How can an antibody grip a surface that is both oily and positively charged? This site on a UPF0033 domain-containing protein from Gammaproteobacteria spans a loop and helical segments, where leucines and a proline lie among arginines and a lysine. Covering the nonpolar side chains risks stripping water from the charged ones. Every structure and binding effect described here is computed, not measured.

The target sequence: MNDPNQQLPRIAYEEITTHVVTTDVDASGLRCPLPLLRAKQTLRELASGELLRVRATDAGSVRDFYAFAEISGHALEGFCEQDGCYLYLLRKK

The starting antibody variable domains: VH: QVQLVQSGAEVKKPGASVKVSCKASGYDFDLYFIHWVRQAPGQGLEWMGYINDAIDREKYNEKFKGKATMTSDTSASTAYMELSSLRSDDTAVYYCARNTEKDPLVLDYWGQGTTVTVSS VL: DIVMTQSPSTLSASVGDRVTITCKASQSISSRLAWYQQKPGKAPKLLISDADTLQSGVPSRFSGSGSGTEFTLTISSLQPDDFATYFCQQYEESPVTFGQGTKLEIK

Numbering runs sequentially along each chain, without an antibody scheme. Each design is built on and compared with the baseline, the best design so far.

What happens with heavy-chain p.Lys102Gln and p.Pro104Val, both in CDR-H3?

The pair is predicted to be neutral, so the baseline stays. Gln102 loses lysine's backbone hydrogen bond to target Arg31, and Val104 keeps proline's contacts with target Pro33 and Leu34 but not Arg31. New hydrogen bonds from the light-chain backbone to that arginine may offset these and other losses.

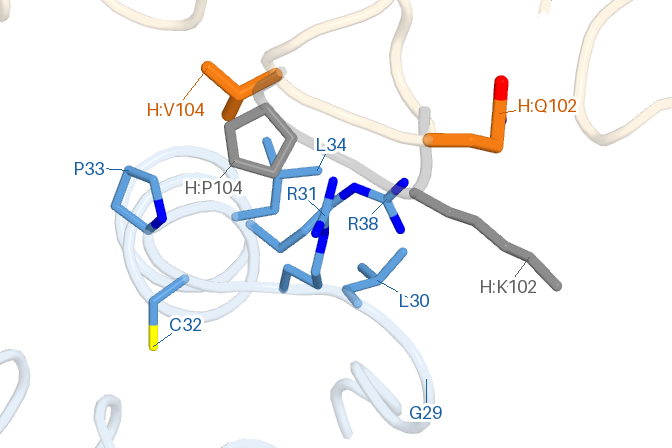
Heavy-chain p.Lys102Gln and p.Pro104Val near target Arg31, Pro33 and Leu34, with old side chains gray, new ones orange and target residues blue. Here and below, any dashes link polar atoms that lie close in one sampled model; only those that persist from model to model count as bonds in the text.

How does heavy-chain p.Asp28Asn fare with heavy-chain p.Asp103Trp?

Computed binding goes down sharply. In the baseline, Asp28 in CDR-H1 forms a salt bridge with target Arg44, and Asp103 in CDR-H3 forms one with target Arg31. Removing both charges is a plausible cause, but the new complex cannot be modelled reliably.

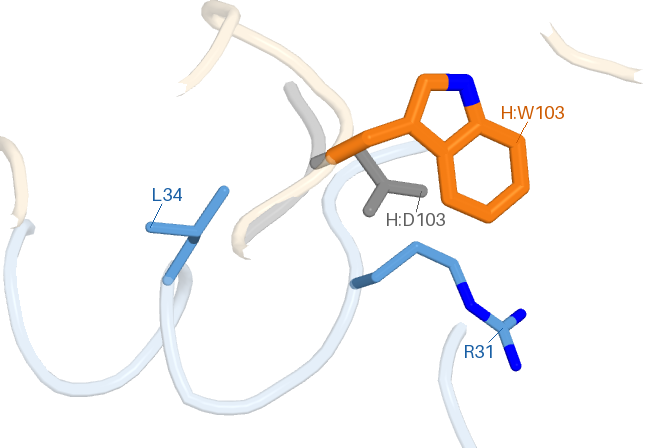
Heavy-chain p.Asp103Trp beside target Arg31 and Leu34.

What does heavy-chain p.Lys102Val do alone?

The design scores level with the baseline and is not kept. Valine gives up lysine's contact with target Leu30 but preserves the backbone hydrogen bond to target Arg31, suggesting that the lysine side chain contributes little.

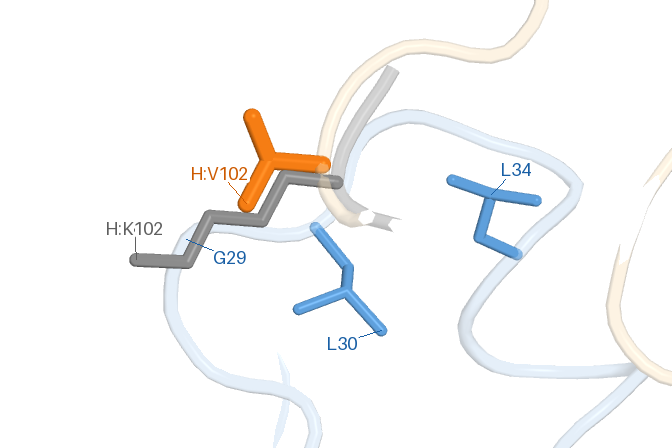
Heavy-chain p.Lys102Val with target Gly29, Leu30 and Leu34.

And heavy-chain p.Pro104Leu by itself?

It is predicted to be strongly deleterious. Proline nestles against target Arg31, Pro33 and Leu34, whereas the leucine design yields no dependable structure. Since valine is tolerated in the first design, leucine may simply be too long for this spot.

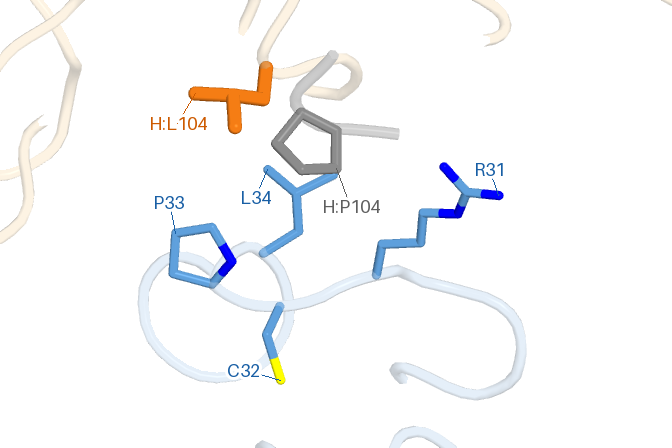
Heavy-chain p.Pro104Leu at target residues Arg31 through Leu34.

What follows from heavy-chain p.Asp30Leu with light-chain p.Arg32Trp?

Together they are predicted to impair binding. In CDR-H1, Leu30 trades a salt bridge with target Arg44 for contact with target Gln41. In CDR-L1, tryptophan rests against target Arg31 as arginine does, without the like charge. Any relief may be outweighed by lost ion pairs, since heavy-chain Glu101 also loses its bridge to target Arg38.

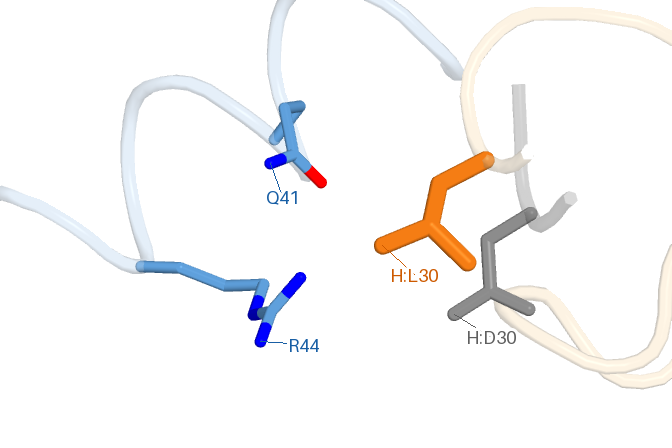
Heavy-chain p.Asp30Leu near target Gln41 and Arg44.

How does the design respond to heavy-chain p.Asn99Ile and p.Lys102Tyr in CDR-H3?

It scores below the baseline. Ile99, like asparagine, only grazes the target, and Tyr102 loses the backbone hydrogen bond to target Arg31. The antibody shifts, gaining some contacts and shedding others, so the added bulk may disturb how the loop sits.

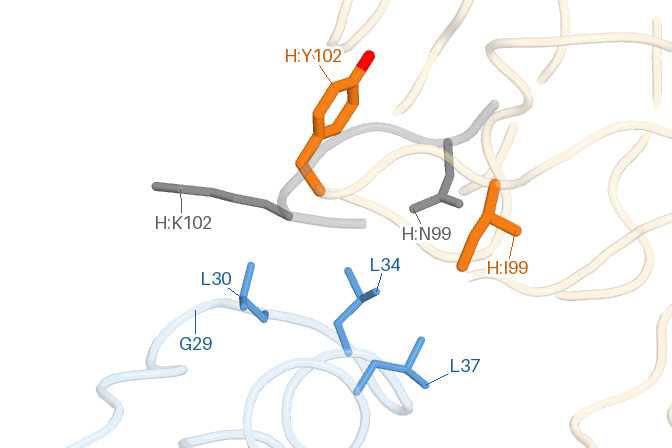
Heavy-chain p.Asn99Ile and p.Lys102Tyr with target Leu30, Leu34 and Leu37.

What about heavy-chain p.Arg57His and p.Pro104Gln?

Computed binding drops steeply. Arg57 in CDR-H2 lies against target Pro33 and pairs with target Asp64, while the shorter, mostly uncharged histidine does neither. Of proline's contacts, polar Gln104 retains only target Pro33. Either loss could matter.

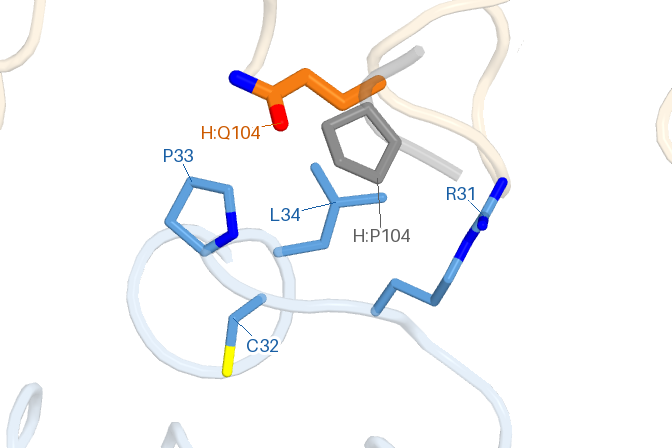
Heavy-chain p.Pro104Gln beside target Arg31, Pro33 and Leu34.

What if heavy-chain p.Pro104Gln comes with heavy-chain p.Asn99Ile instead?

This design also scores far below the baseline, and its placement is too uncertain to read contacts from. Both glutamine designs fare poorly, consistent with a preference for a compact nonpolar residue at heavy-chain position 104, though neither isolates that mutation.

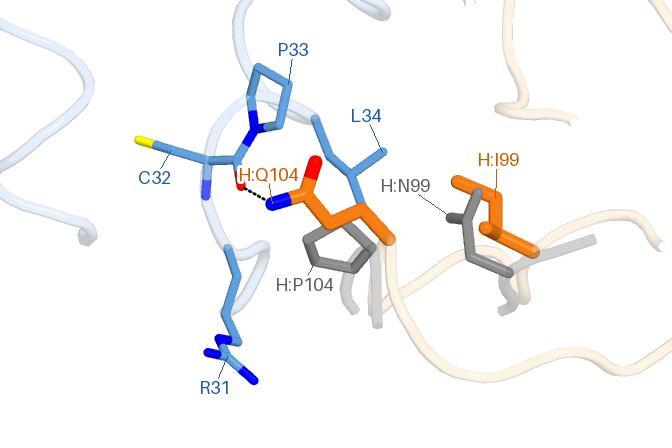
Heavy-chain p.Pro104Gln and p.Asn99Ile with target Arg31 through Leu34.

Where do heavy-chain p.Ile55Thr and light-chain p.Tyr91Trp lead?

The combination is predicted to be deleterious. Ile55 in CDR-H2 covers target Pro33, Leu36 and Leu37, a nonpolar patch that the smaller, polar threonine hardly reaches. Trp91 in CDR-L3 gains contact with target Arg31, but light-chain Arg32 loses its own, and the salt bridge to target Arg38 disappears. The losses apparently outweigh the gains.

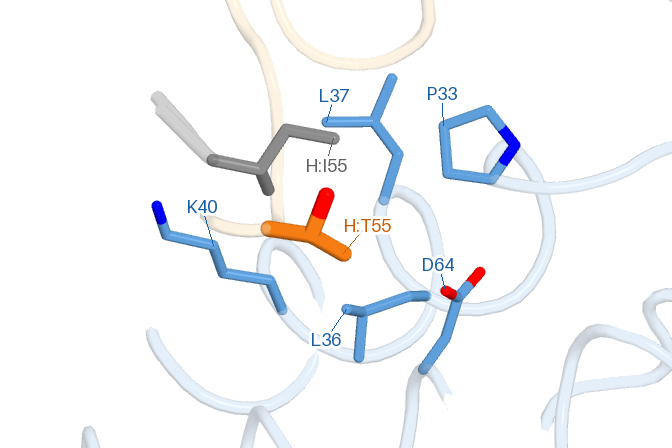
Heavy-chain p.Ile55Thr near target Pro33, Leu36 and Leu37.

What is the effect of heavy-chain p.Asn99Val with light-chain p.Arg32Gly?

They are predicted to impair binding severely. Neither new residue holds a contact with the target, and heavy-chain Glu101 loses its salt bridge to target Arg38. Light-chain Arg32 may provide useful packing against target Arg31 despite their like charges, or glycine may loosen its loop, but the mutations are not tested separately.

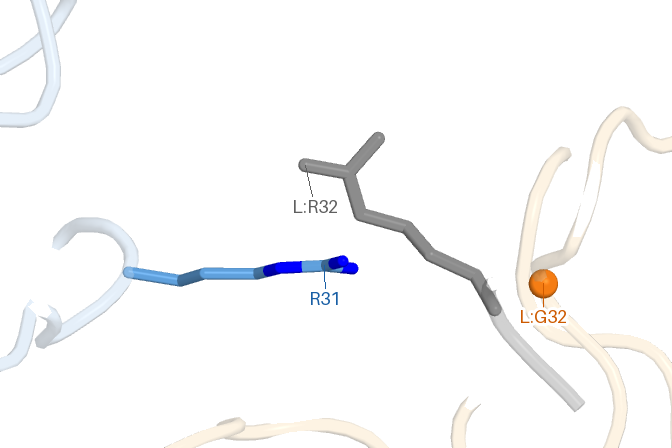
Light-chain p.Arg32Gly beside target Arg31.

How does heavy-chain p.Asp30Leu do alongside light-chain p.Arg32Tyr?

Computed binding goes down. Tyrosine maintains contact with target Arg31, while leucine forfeits the salt bridge to target Arg44 and merely brushes the helix. As with tryptophan, the cost could come from either chain.

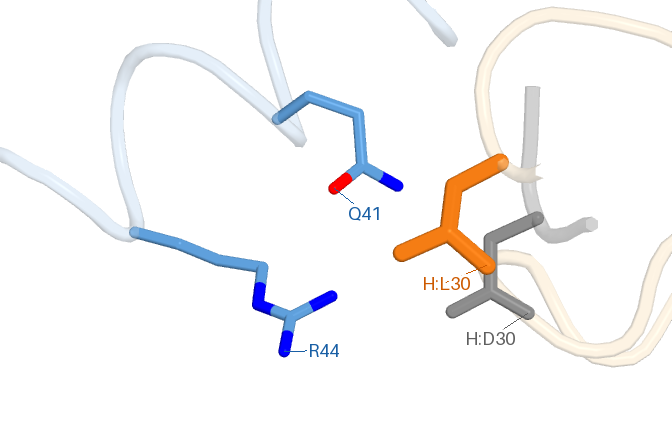
Heavy-chain p.Asp30Leu with target Gln41 and Arg44.

What comes of heavy-chain p.Asp28Asn with light-chain p.Tyr91Glu?

The pair is predicted to improve binding, and both mutations enter the baseline. Asn28 gives up the salt bridge to target Arg44 and the hydrogen bond to target Gln41. Where tyrosine only skims target Arg31, Glu91 makes a backbone hydrogen bond to it. Negative charge near that arginine may also help, although no new salt bridge appears and neither mutation can be credited alone.

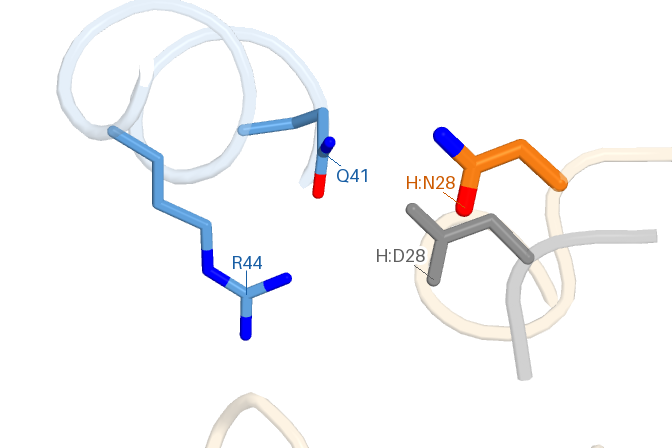
Heavy-chain p.Asp28Asn near target Gln41 and Arg44.

What does heavy-chain p.Ala54Asp do in CDR-H2?

Computed binding goes up, and this design becomes the baseline. Aspartate keeps alanine's backbone hydrogen bond to target Lys40, settles against that lysine and adds a salt bridge to target Arg44. Heavy-chain Phe33 and Asn52 also gain contacts with target Leu34 and Leu37, respectively. A short acid seems well matched to this basic stretch of helix.

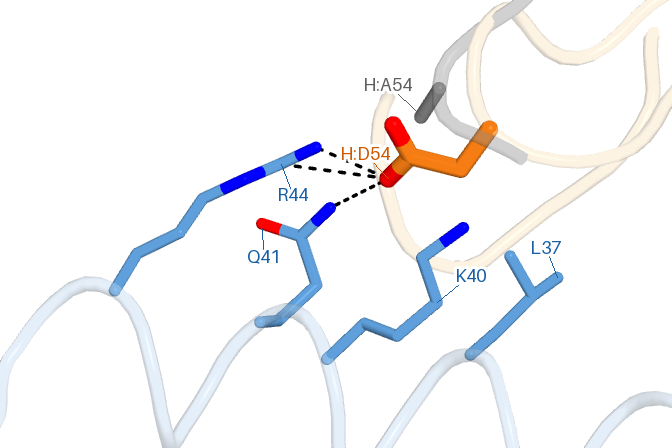
Heavy-chain p.Ala54Asp among target Leu37, Lys40, Gln41 and Arg44.

How do heavy-chain p.Leu31Trp and p.Glu101His compare with that baseline?

They score below it. Trp31 in CDR-H1 keeps leucine's contacts with target Arg38 and Gln41 and adds a backbone hydrogen bond to that arginine. His101 in CDR-H3 reaches target Leu30 but replaces the salt bridge to target Arg38 with a hydrogen bond. The extra contacts may not repay the lost charge pairing.

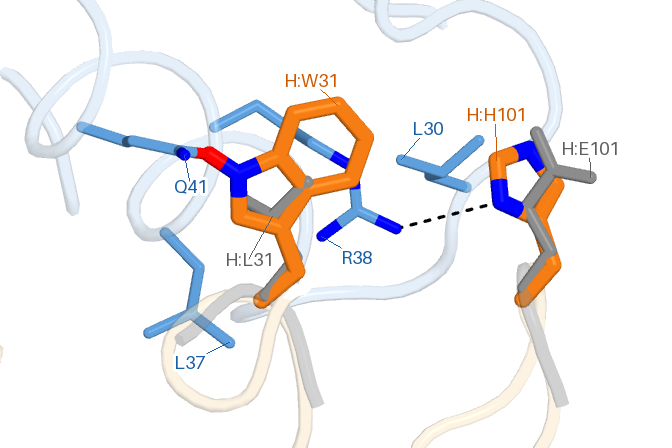
Heavy-chain p.Leu31Trp and p.Glu101His with target Leu30, Arg38 and Gln41.

What about heavy-chain p.Asp103Tyr alone?

The mutation is predicted to be deleterious. Tyrosine still lies against target Arg31 but cannot form the salt bridge, and heavy-chain Arg57 loses its bridge to target Asp64. Together with the earlier tryptophan design, this suggests that an aromatic ring is a poor substitute for charge here.

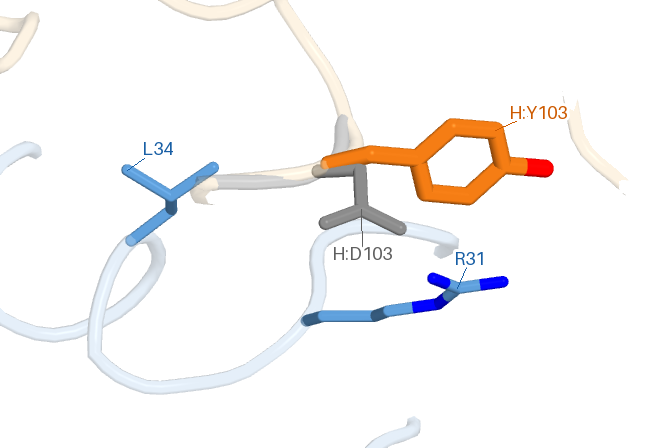
Heavy-chain p.Asp103Tyr beside target Arg31 and Leu34.

What happens when heavy-chain p.Phe33Trp joins heavy-chain p.Ile55Thr?

Computed binding falls a long way. Trp33 in CDR-H1 stays on target Pro33 and exchanges target Leu34 for Leu37, while Thr55 lets go of target Pro33 and Leu37. Heavy-chain Asp54 also loses its hydrogen bond and salt bridge, so altered nonpolar packing may unsettle neighboring polar contacts.

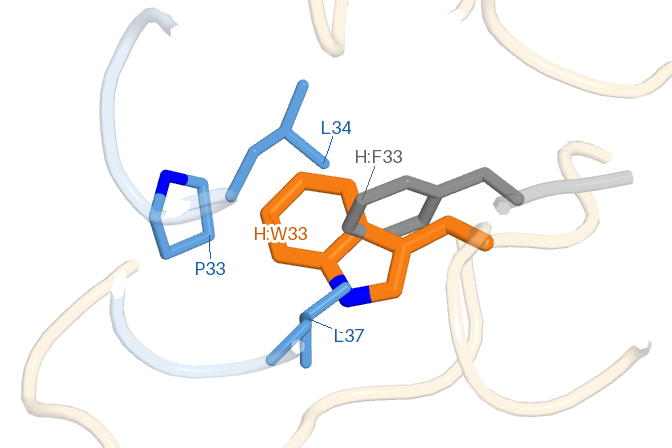
Heavy-chain p.Phe33Trp near target Pro33, Leu34 and Leu37.

What results from heavy-chain p.Asp30Leu and p.Glu58Leu?

The pair is predicted to be beneficial and is carried forward. The contacts do not explain why: Leu30 loses the salt bridge to target Arg44 and close contact with target Gln41, position 58 in CDR-H2 has no lasting target contact before or after, and some packing elsewhere is lost. Heavy-chain Asp54 now pairs with target Arg44, perhaps making heavy-chain Asp30 more dispensable than in earlier designs.

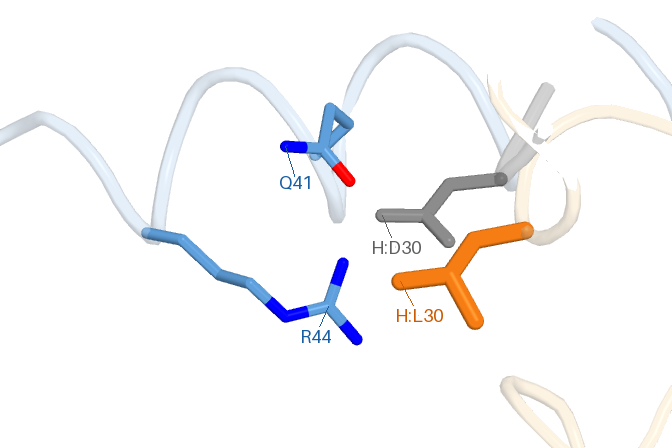
Heavy-chain p.Asp30Leu beside target Gln41 and Arg44.

Which design is best overall?

This last one, which scores far above the start. It carries heavy-chain p.Asp28Asn, p.Asp30Leu, p.Ala54Asp and p.Glu58Leu, with light-chain p.Tyr91Glu, and its interface is modelled with confidence.

Its sequence: VH: QVQLVQSGAEVKKPGASVKVSCKASGYNFLLYFIHWVRQAPGQGLEWMGYINDDIDRLKYNEKFKGKATMTSDTSASTAYMELSSLRSDDTAVYYCARNTEKDPLVLDYWGQGTTVTVSS VL: DIVMTQSPSTLSASVGDRVTITCKASQSISSRLAWYQQKPGKAPKLLISDADTLQSGVPSRFSGSGSGTEFTLTISSLQPDDFATYFCQQEEESPVTFGQGTKLEIK

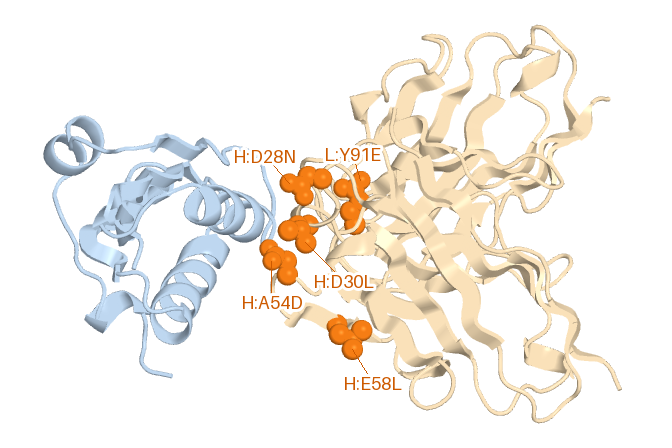
The whole final complex, with the target pale blue, the antibody pale orange and side chains that differ from the start as orange spheres.

What does this target want from a binder?

The predictions favor a snug nonpolar center ringed by complementary charges. Heavy-chain Leu31, Phe33, Ile55 and Pro104 cover the patch formed by target Pro33, Leu34, Leu36 and Leu37. Around it, heavy-chain Asp54 pairs with target Arg44, heavy-chain Asp103 with target Arg31, and heavy-chain Arg57 with target Asp64. Target Arg31 also rests against light-chain Arg32 and takes backbone hydrogen bonds from light-chain Glu91 and Glu92 and from heavy-chain position 102, where valine serves about as well as lysine.

Single mutations give the clearest predicted preferences: acids at heavy-chain positions 54 and 103, and compact proline over leucine at 104. Paired mutations argue more tentatively against threonine at heavy-chain position 55, removing the charge at heavy-chain 57 or 101, and replacing light-chain Arg32. The predictions also discourage adding aromatic bulk, since every design that introduces tryptophan or tyrosine scores below its baseline.